# Designing a Minibinder Against a DUF1569 Domain

## The target and its site

The target is a DUF1569 domain-containing protein from Bacteroidota; DUF marks a domain of unknown function. Its sequence, which may be one domain of the protein, is: MSDFLSPNLETFLGKLADLSSDTSPEWGSMNAQQMIEHLSNSMDLSIGELKVELSIPEEKVAGAVAYLHSEKPFPKGFKVNYAPENPSLRNKNLEAAIDELTIKWIAFQEYYANTPDASNLHPVYGELNEAAWLRVHSKHFTHHFLQFNL

The site combines a helical face, with Glu59, Lys60, Gly63, Ala64 and Tyr67, and neighboring loops. Those loops bring Ser55, Ile56 and Pro57, the stretch from Pro75 to Asn81, and Val124 and Tyr125. It therefore offers greasy and aromatic surface beside exposed lysines.

The binder is a 64-residue minibinder with three helices. It starts as: QKLTDKELYEAYFKMVLMRTRIENGDPDPPFEELSEEEQESVLDQVNFLMIVASTPEQAKKISI

The predicted pose of the binder on its target:
Amino acid sequence: MSDFLSPNLETFLGKLADLSSDTSPEWGSMNAQQMIEHLSNSMDLSIGELKVELSIPEEKVAGAVAYLHSEKPFPKGFKVNYAPENPSLRNKNLEAAIDELTIKWIAFQEYYANTPDASNLHPVYGELNEAAWLRVHSKHFTHHFLQFNL
Amino acid sequence: QKLTDKELYEAYFKMVLMRTRIENGDPDPPFEELSEEEQESVLDQVNFLMIVASTPEQAKKISI
């Protein structure tokens, strides 16, 4: 319960107040702005704006989904990456990247408010509805915020 | 005493994970020299690989 951030803007922005462009990660190779843009990409994924294919055998998806709903955090050192390593930055600075993430979070909320029965494919977890995507975002943001000591 | 299939796959996926880290230039020490927290993290990764992969080739693709 308390191991994962509540998936809402107030919680996320409160934590991000301590992030600077010079904050170094505790593991991995991303800088702070790359991490924020990576989170924004996951928001696009959750509303079907990125084309992806299942990256694990279909018969393994049920077990992966069980892991998602367990109390285990995302494993460190696994980059469930649907994008190339070290994507180029698209925002001029960290502040702009956080503004983008805020816009993408609002878009996620509006998408599922308007289409509550929608599902969208996650490359590991398969087709997920809004509740499952909120679980993904809760664990994913927690994982990267810990990566940056937030 | 015989190892169960689960124990054999667990050991195998641990070897796959550590080899992949070395090939990617990760200077992690041998498993036995890791802290308790780091050992638990590696075992969590192995358990996840066992959940999502059936073969070494699948495990390599996912861990990178």

Every structure and every effect on binding described here is estimated by computation, and none has been tested by experiment. The starting design has no reliable predicted placement on the target, so its contacts are unknown. Each new design changes the incumbent, the best design so far.

## Helix 2, helix 3 and the C-terminal tail

The first design carries one mutation, V52Y, near the end of binder helix 2. It replaces a small greasy side chain with a large aromatic one bearing a hydroxyl. The predicted effect is negative, and the incumbent stays. The model still finds no dependable placement, so no contact explains the result; tyrosine's extra bulk may be a poor fit.

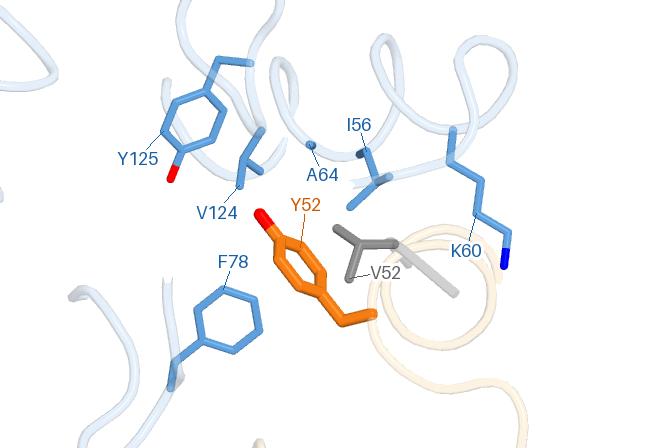
V52Y in close-up, with the old side chain in gray, the new one in orange and target residues, including Ile56, Lys60 and Phe78, in blue. These views use one predicted model apiece and draw its polar contacts as dashes; a bond that most other predictions lack is treated as absent in the text.

The next design combines L49M in helix 2, Q58N in helix 3 and I64A in the tail. All three are modest changes, two of them shortening a side chain. The calculation disfavors the set, which is dropped. With no trustworthy pose before or after, the loss cannot be assigned to any one mutation.

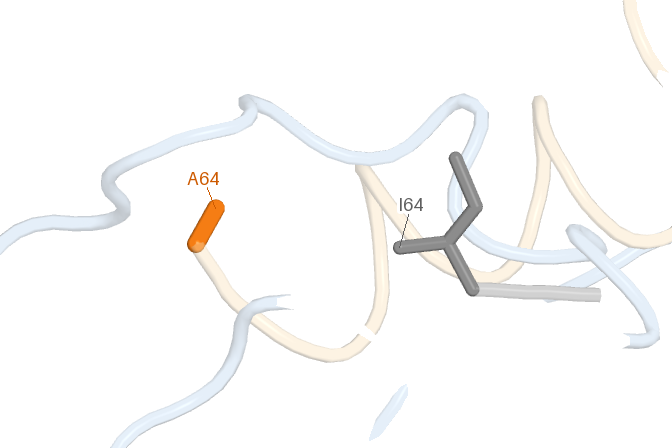
I64A in close-up, with the old binder laid onto the new pose and no target residue near enough to be drawn.

V52P returns to position 52 alone. By the model, this design is less likely to bind than the incumbent, which remains in place. Its placement is also unresolved. Proline lacks the backbone N–H that helices use for hydrogen bonding, so a disturbed helix end is a plausible cause.

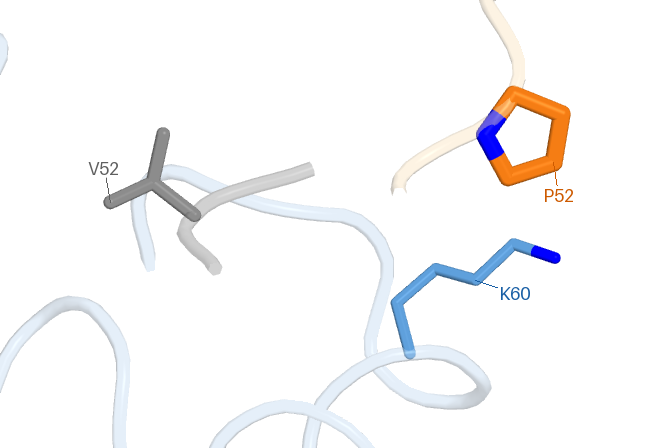
V52P in close-up, with the old binder laid onto the new pose and target Lys60 drawn.

N47Q/I51Y alters two helix 2 positions, lengthening a polar side chain and swapping an aliphatic one for a bulky aromatic. It is expected to be a weaker binder, and neither mutation is kept. The contacts remain undefined, so the two effects cannot be separated.

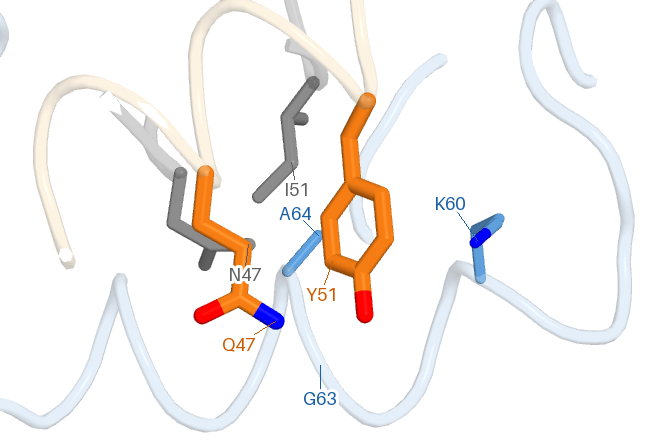
N47Q/I51Y in close-up, with the old binder laid onto the new pose and target Lys60, Gly63 and Ala64 drawn.

V52A/A53L trims the side chain at position 52 and enlarges its neighbor in the following loop. Again the predicted effect is negative, and the incumbent is unchanged. There is no reliable pose to show whether the lost bulk, the added bulk or both matter.

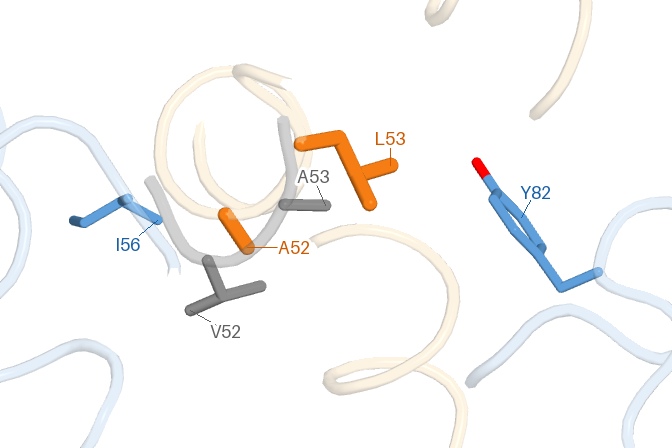
V52A/A53L in close-up, with the old binder laid onto the new pose and target Ile56 and Tyr82 drawn.

Q58W/I64N puts a large aromatic ring on helix 3 and a polar side chain in the greasy tail. The calculation ranks it below the incumbent, and both mutations are discarded. Its contacts, too, are unresolved, and they offer no explanation.

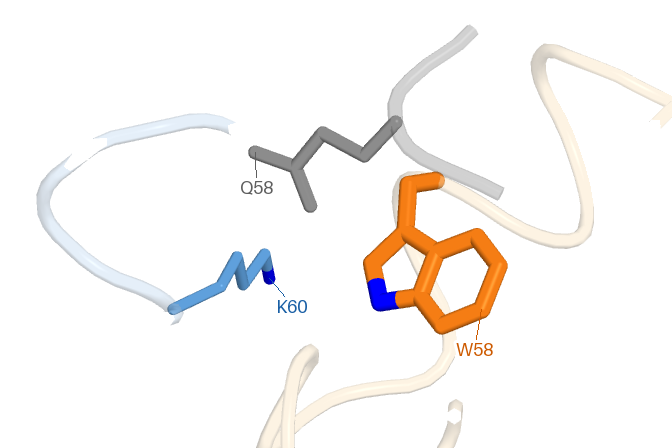
Q58W in close-up, with the old binder laid onto the new pose and target Lys60 drawn.

## Helix 1

K14E reverses a charge on helix 1, from positive to negative. What Lys14 touches is unknown. This design is expected to be a stronger binder, and K14E is carried forward. Glu14 makes no lasting contact with the target, so direct contact does not explain the gain.

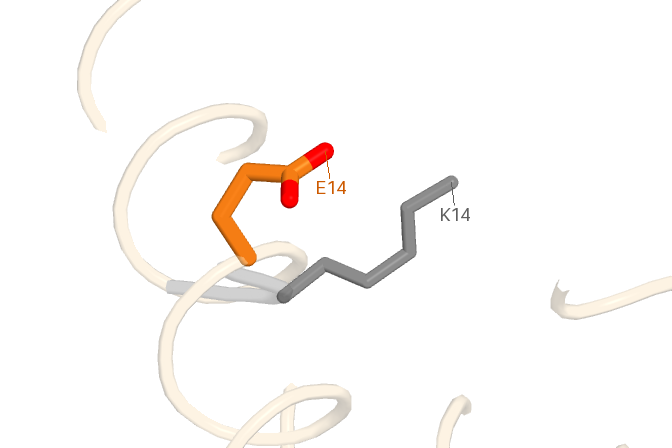
K14E in close-up, with the old binder laid onto the new pose and no target residue near enough to be drawn.

## The Ile56, Tyr67 and Phe78 surface

The incumbent's contacts can now be read. In M50N/I62L, Met50 on helix 2 starts with a backbone hydrogen bond to target Lys60, while Ile62 at the end of helix 3 rests against target Ile56.

By the model, this design is about as likely to bind as the incumbent, which is retained. The pose shifts. Asn50 has only a slight contact with Lys60, while Leu62 reaches Ile56 and Phe78 and pairs backbone to backbone with Lys79. Binder Asp44 gains a salt bridge to Lys72, Val52 meets Phe78, and Ala53 gains a backbone hydrogen bond to Lys60, but the side chain of Gln45 loses its hydrogen bond to the backbone of Lys76. Gains and losses may roughly cancel.

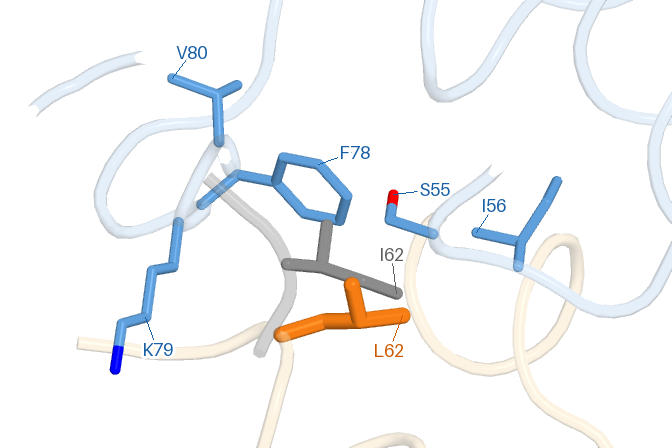
I62L in close-up, with target Ser55, Ile56, Phe78, Lys79 and Val80 drawn.

E37I/F48L changes two helix 2 residues with distinct roles. Glu37 forms a salt bridge with target Lys76, and Phe48 sits against Tyr67, Pro75 and Phe78. The calculation strongly disfavors the pair, and both original residues stay. The reliable pose disappears. Isoleucine cannot supply the lost negative charge, and leucine has no aromatic ring; either change, or both, could contribute.

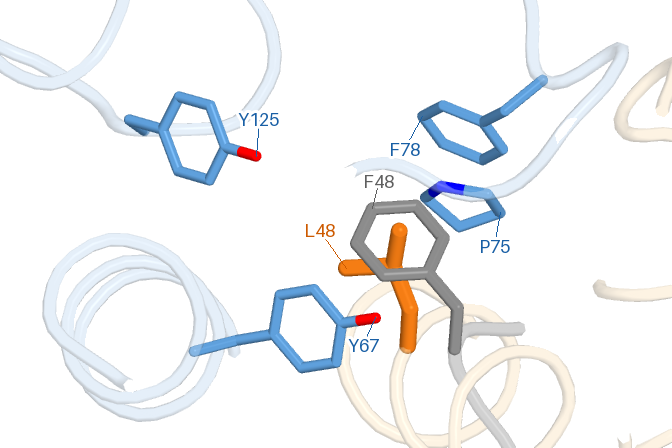
F48L in close-up, with target Tyr67, Pro75, Phe78 and Tyr125 drawn.

I51V/V52Y works on the same helix. Ile51 touches target Gly63 and Tyr67, and Val52 touches Ile56. This design is expected to be a much weaker binder, and the incumbent holds. Its placement is no longer dependable. Valine offers less greasy surface than isoleucine, while tyrosine adds bulk, but the pair does not show which matters more.

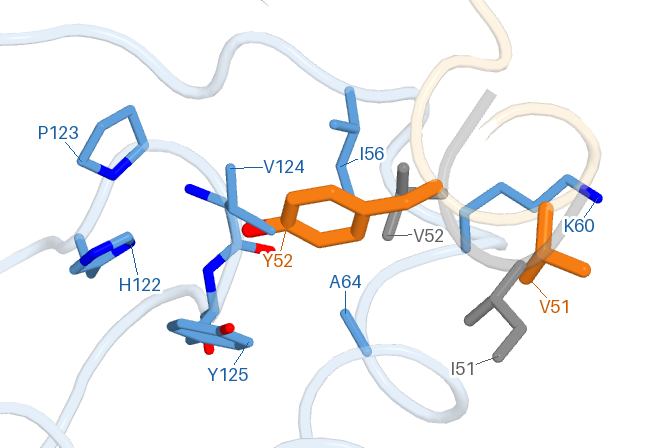
I51V/V52Y in close-up, laid onto the earlier design's pose, with target residues including Ile56, Lys60, Ala64 and Tyr125 drawn.

## From Trp27 to the lysine-bearing loop

E23D/P30E/V52I spans three regions. On helix 1, Glu23 lies against target Trp27 and its side chain hydrogen-bonds to the backbone of Gly28. Pro30, in a loop, has no lasting target contact, and Val52 meets Ile56.

The predicted effect is positive, and all three mutations join the incumbent. Asp23 now forms a salt bridge with target Lys79, Glu30 still makes no lasting contact, and Ile52 reaches both Ile56 and Phe78. Elsewhere, Gln45 touches Gly77, Ile62 pairs backbone to backbone with Asn81, and Ser63 meets Phe78, while Ile51 loses Gly63. Opposite charges and added greasy surface suit these contacts, though the gain belongs to the set.

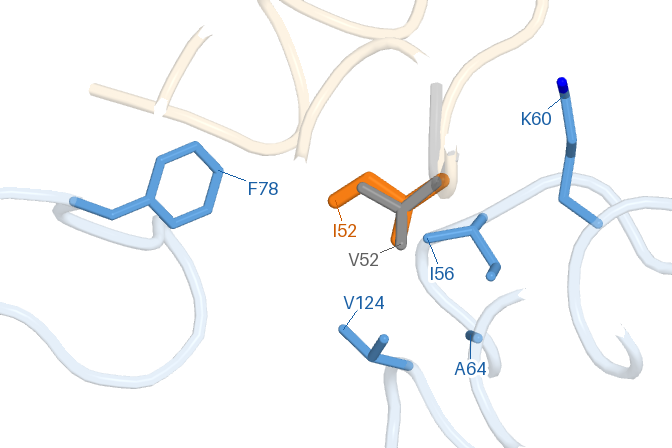
V52I in close-up, with target Ile56, Lys60, Ala64, Phe78 and Val124 drawn.

T20F/S41N pairs a helix 1 change with one on helix 2. Thr20 has no lasting target contact; the side chain of Ser41 hydrogen-bonds to the backbone of Lys76. The calculation favors this design, and both mutations are kept. Phe20 still touches nothing steadily, and Asn41 lies against Lys76 without the former hydrogen bond. Binder Arg19 now sits near Lys79, a pairing of like charges, and Gln45 loses Gly77. These contacts do not account for the improvement.

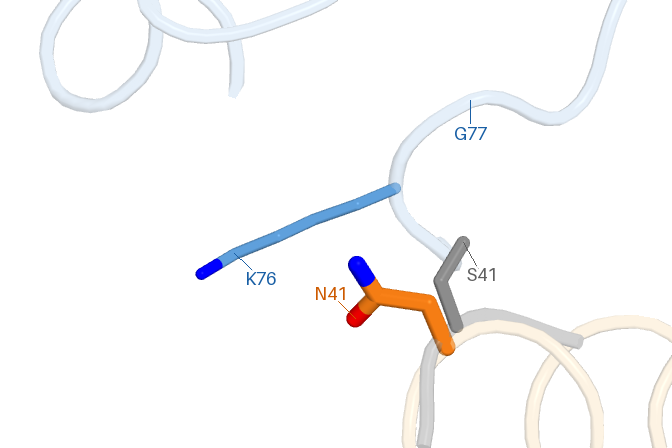
S41N in close-up, with target Lys76 and Gly77 drawn.

E37Q/D44L/F48I makes three changes on helix 2. Glu37 still pairs with Lys76, Asp44 has only a glancing contact with Pro75, and Phe48 covers Tyr67, Pro75 and Phe78. By the model, the new design is far less likely to bind, so none of the three is adopted. No reliable pose survives. Losing a charge at 37 and an aromatic ring at 48 may both hurt, but their shares cannot be separated.

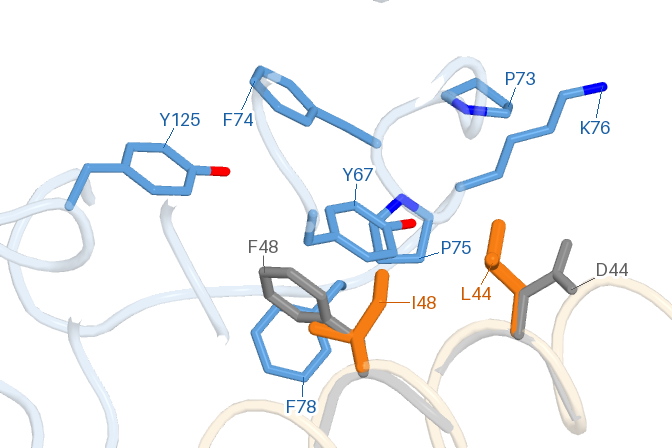
D44L/F48I in close-up, laid onto the earlier design's pose, with target residues including Tyr67, Pro75, Lys76 and Phe78 drawn.

## The Ile56 to Asn81 edge

I62V/I64D addresses the end of the binder. Ile62 touches Ile56 and Phe78 and pairs backbone to backbone with Asn81; Ile64 also rests against Asn81. This design is expected to be a weaker binder, and it is set aside. Val62 keeps the backbone pairing but loses both greasy contacts, and Asp64 retains only a trace of contact with Asn81. Asn41 gains a side-chain hydrogen bond to the backbone of Lys76, while Ser63 loses one to that of Lys79. Reduced greasy surface is a likely contributor.

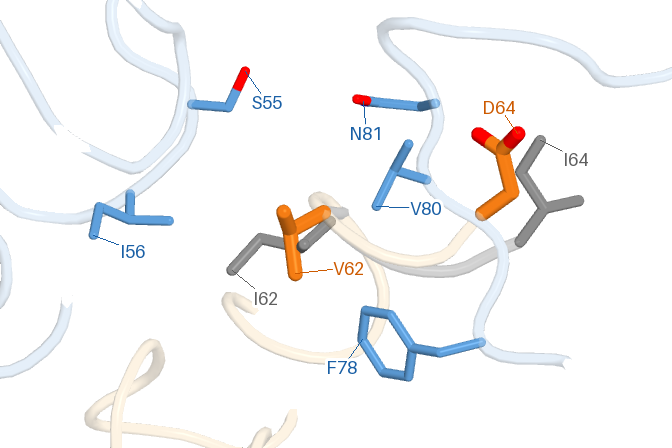
I62V/I64D in close-up, with target Ser55, Ile56, Phe78, Val80 and Asn81 drawn.

P29V/V42I changes a loop residue and a helix 2 residue, neither in lasting contact with the target. The predicted effect is positive, and both mutations enter the incumbent. Val29 and Ile42 make no lasting contact either, so the interface does not explain the gain.

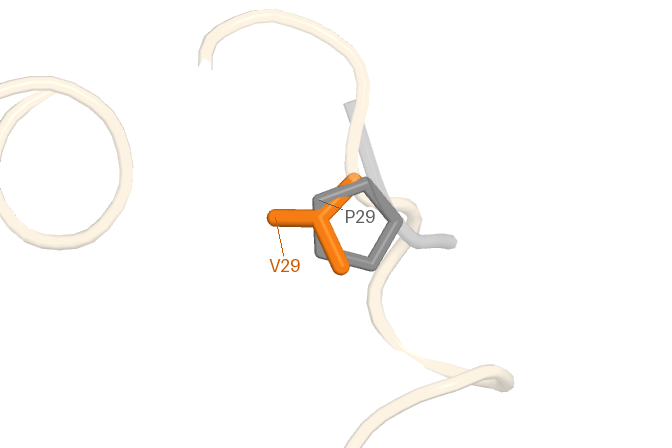
P29V in close-up, with no target residue near enough to be drawn.

D44E/F48A/L49H returns to helix 2. Asp44 grazes Pro75, Phe48 covers Tyr67, Pro75 and Phe78, and Leu49 adds contact with Phe78. The calculation ranks this design far below the incumbent, which is unaltered. The pose is no longer reliable. Alanine removes most of the greasy surface at 48, a probable cause, though the other two mutations may add to it.

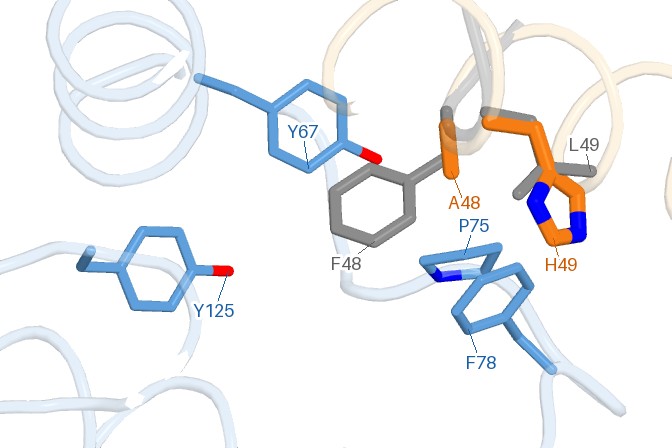
F48A/L49H in close-up, laid onto the earlier design's pose, with target Tyr67, Pro75, Phe78 and Tyr125 drawn.

Q58F/I64V looks milder. Gln58 on helix 3 lies against target Pro57, while Ile64 touches Asn81 and forms a backbone hydrogen bond to it. Even so, this design is expected to be a much weaker binder, and both old residues remain. No dependable pose is left to explain why, and the mutations cannot be judged separately.

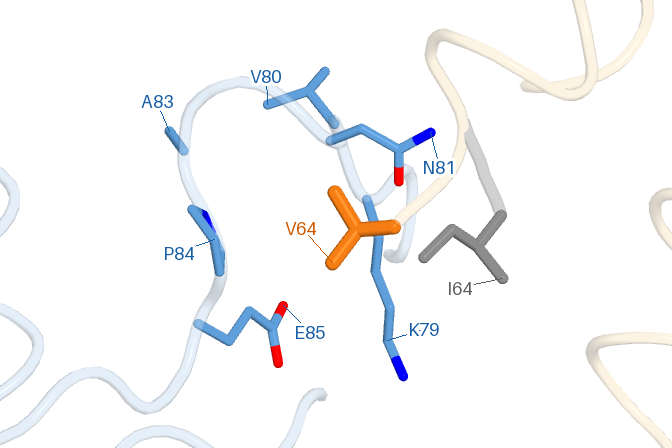
I64V in close-up, laid onto the earlier design's pose, with target residues including Lys79, Val80 and Asn81 drawn.

N41M/I62M tests flexible, greasy side chains at two contact positions. Asn41 rests on Lys76; Ile62 meets Ile56 and pairs backbone to backbone with Asn81. The predicted effect is negative, and neither mutation is retained. Met41 still touches Lys76 and Met62 still touches Ile56, but the backbone pairing at 62 is gone. Lys60 and Ile64 also lose backbone hydrogen bonds to Asn81, and Ser63 loses its side-chain bond to the backbone of Lys79. Gln45 gains one to the backbone of Gly77. The weakened Asn81 edge may outweigh that gain.

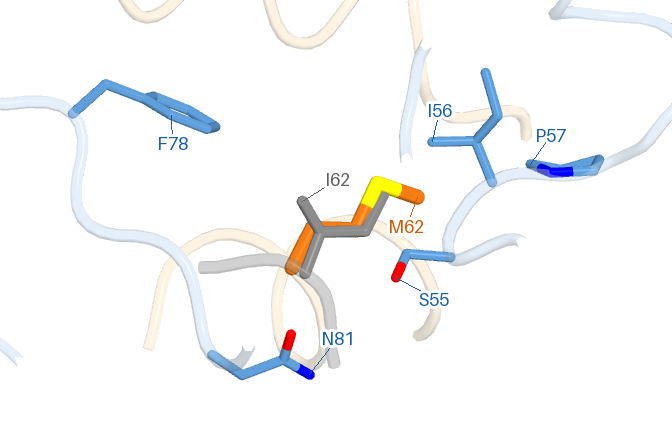
I62M in close-up, with target Ser55, Ile56, Pro57, Phe78 and Asn81 drawn.

## The assembled interface

The overall best is the incumbent carrying K14E, T20F, E23D, P29V, P30E, S41N, V42I and V52I. It is predicted to bind far better than the starting design, with a confident modeled interface. Its sequence is: QKLTDKELYEAYFEMVLMRFRIDNGDPDVEFEELSEEEQENILDQVNFLMIIASTPEQAKKISI

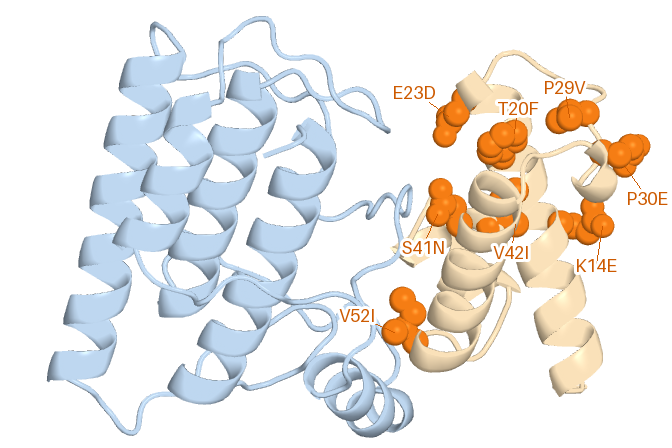
The whole final complex, with the target in pale blue, the binder in pale orange and the side chains that differ from the start as orange spheres.

## What this target wants from a binder

The predictions favor a greasy helix 2 against Tyr67, Pro75 and Phe78. Phe48 is its center: leucine, isoleucine and alanine all accompany large predicted losses, though always alongside other mutations. Leu49 and Ile51 support it with aliphatic surface. At 52, isoleucine reaches Ile56 and Phe78 within a favored set, whereas tyrosine and proline are each disfavored even alone.

At the far edge, Ile62 joins greasy contact with Ile56 to backbone pairing with Asn81. Valine and methionine there belong to disfavored pairs, while leucine belongs to a neutral one. Ile64 is best kept, since every design that replaces it is predicted to be worse, as is every design that replaces Gln58.

Around the lysines, acidic or polar side chains suit the site: Asp23 pairs with Lys79, Asn41 rests on Lys76, and Gln45 hydrogen-bonds to the backbone of Lys76. Glu37 deserves caution, because its replacements come with large losses, yet its salt bridge is absent from the final interface. Extra positive charge near these lysines is best avoided on general grounds.

Finally, some favored mutations, including K14E and the P29V/V42I pair, touch nothing steadily. The visible contacts are a guide to this target, not a full account of the predictions.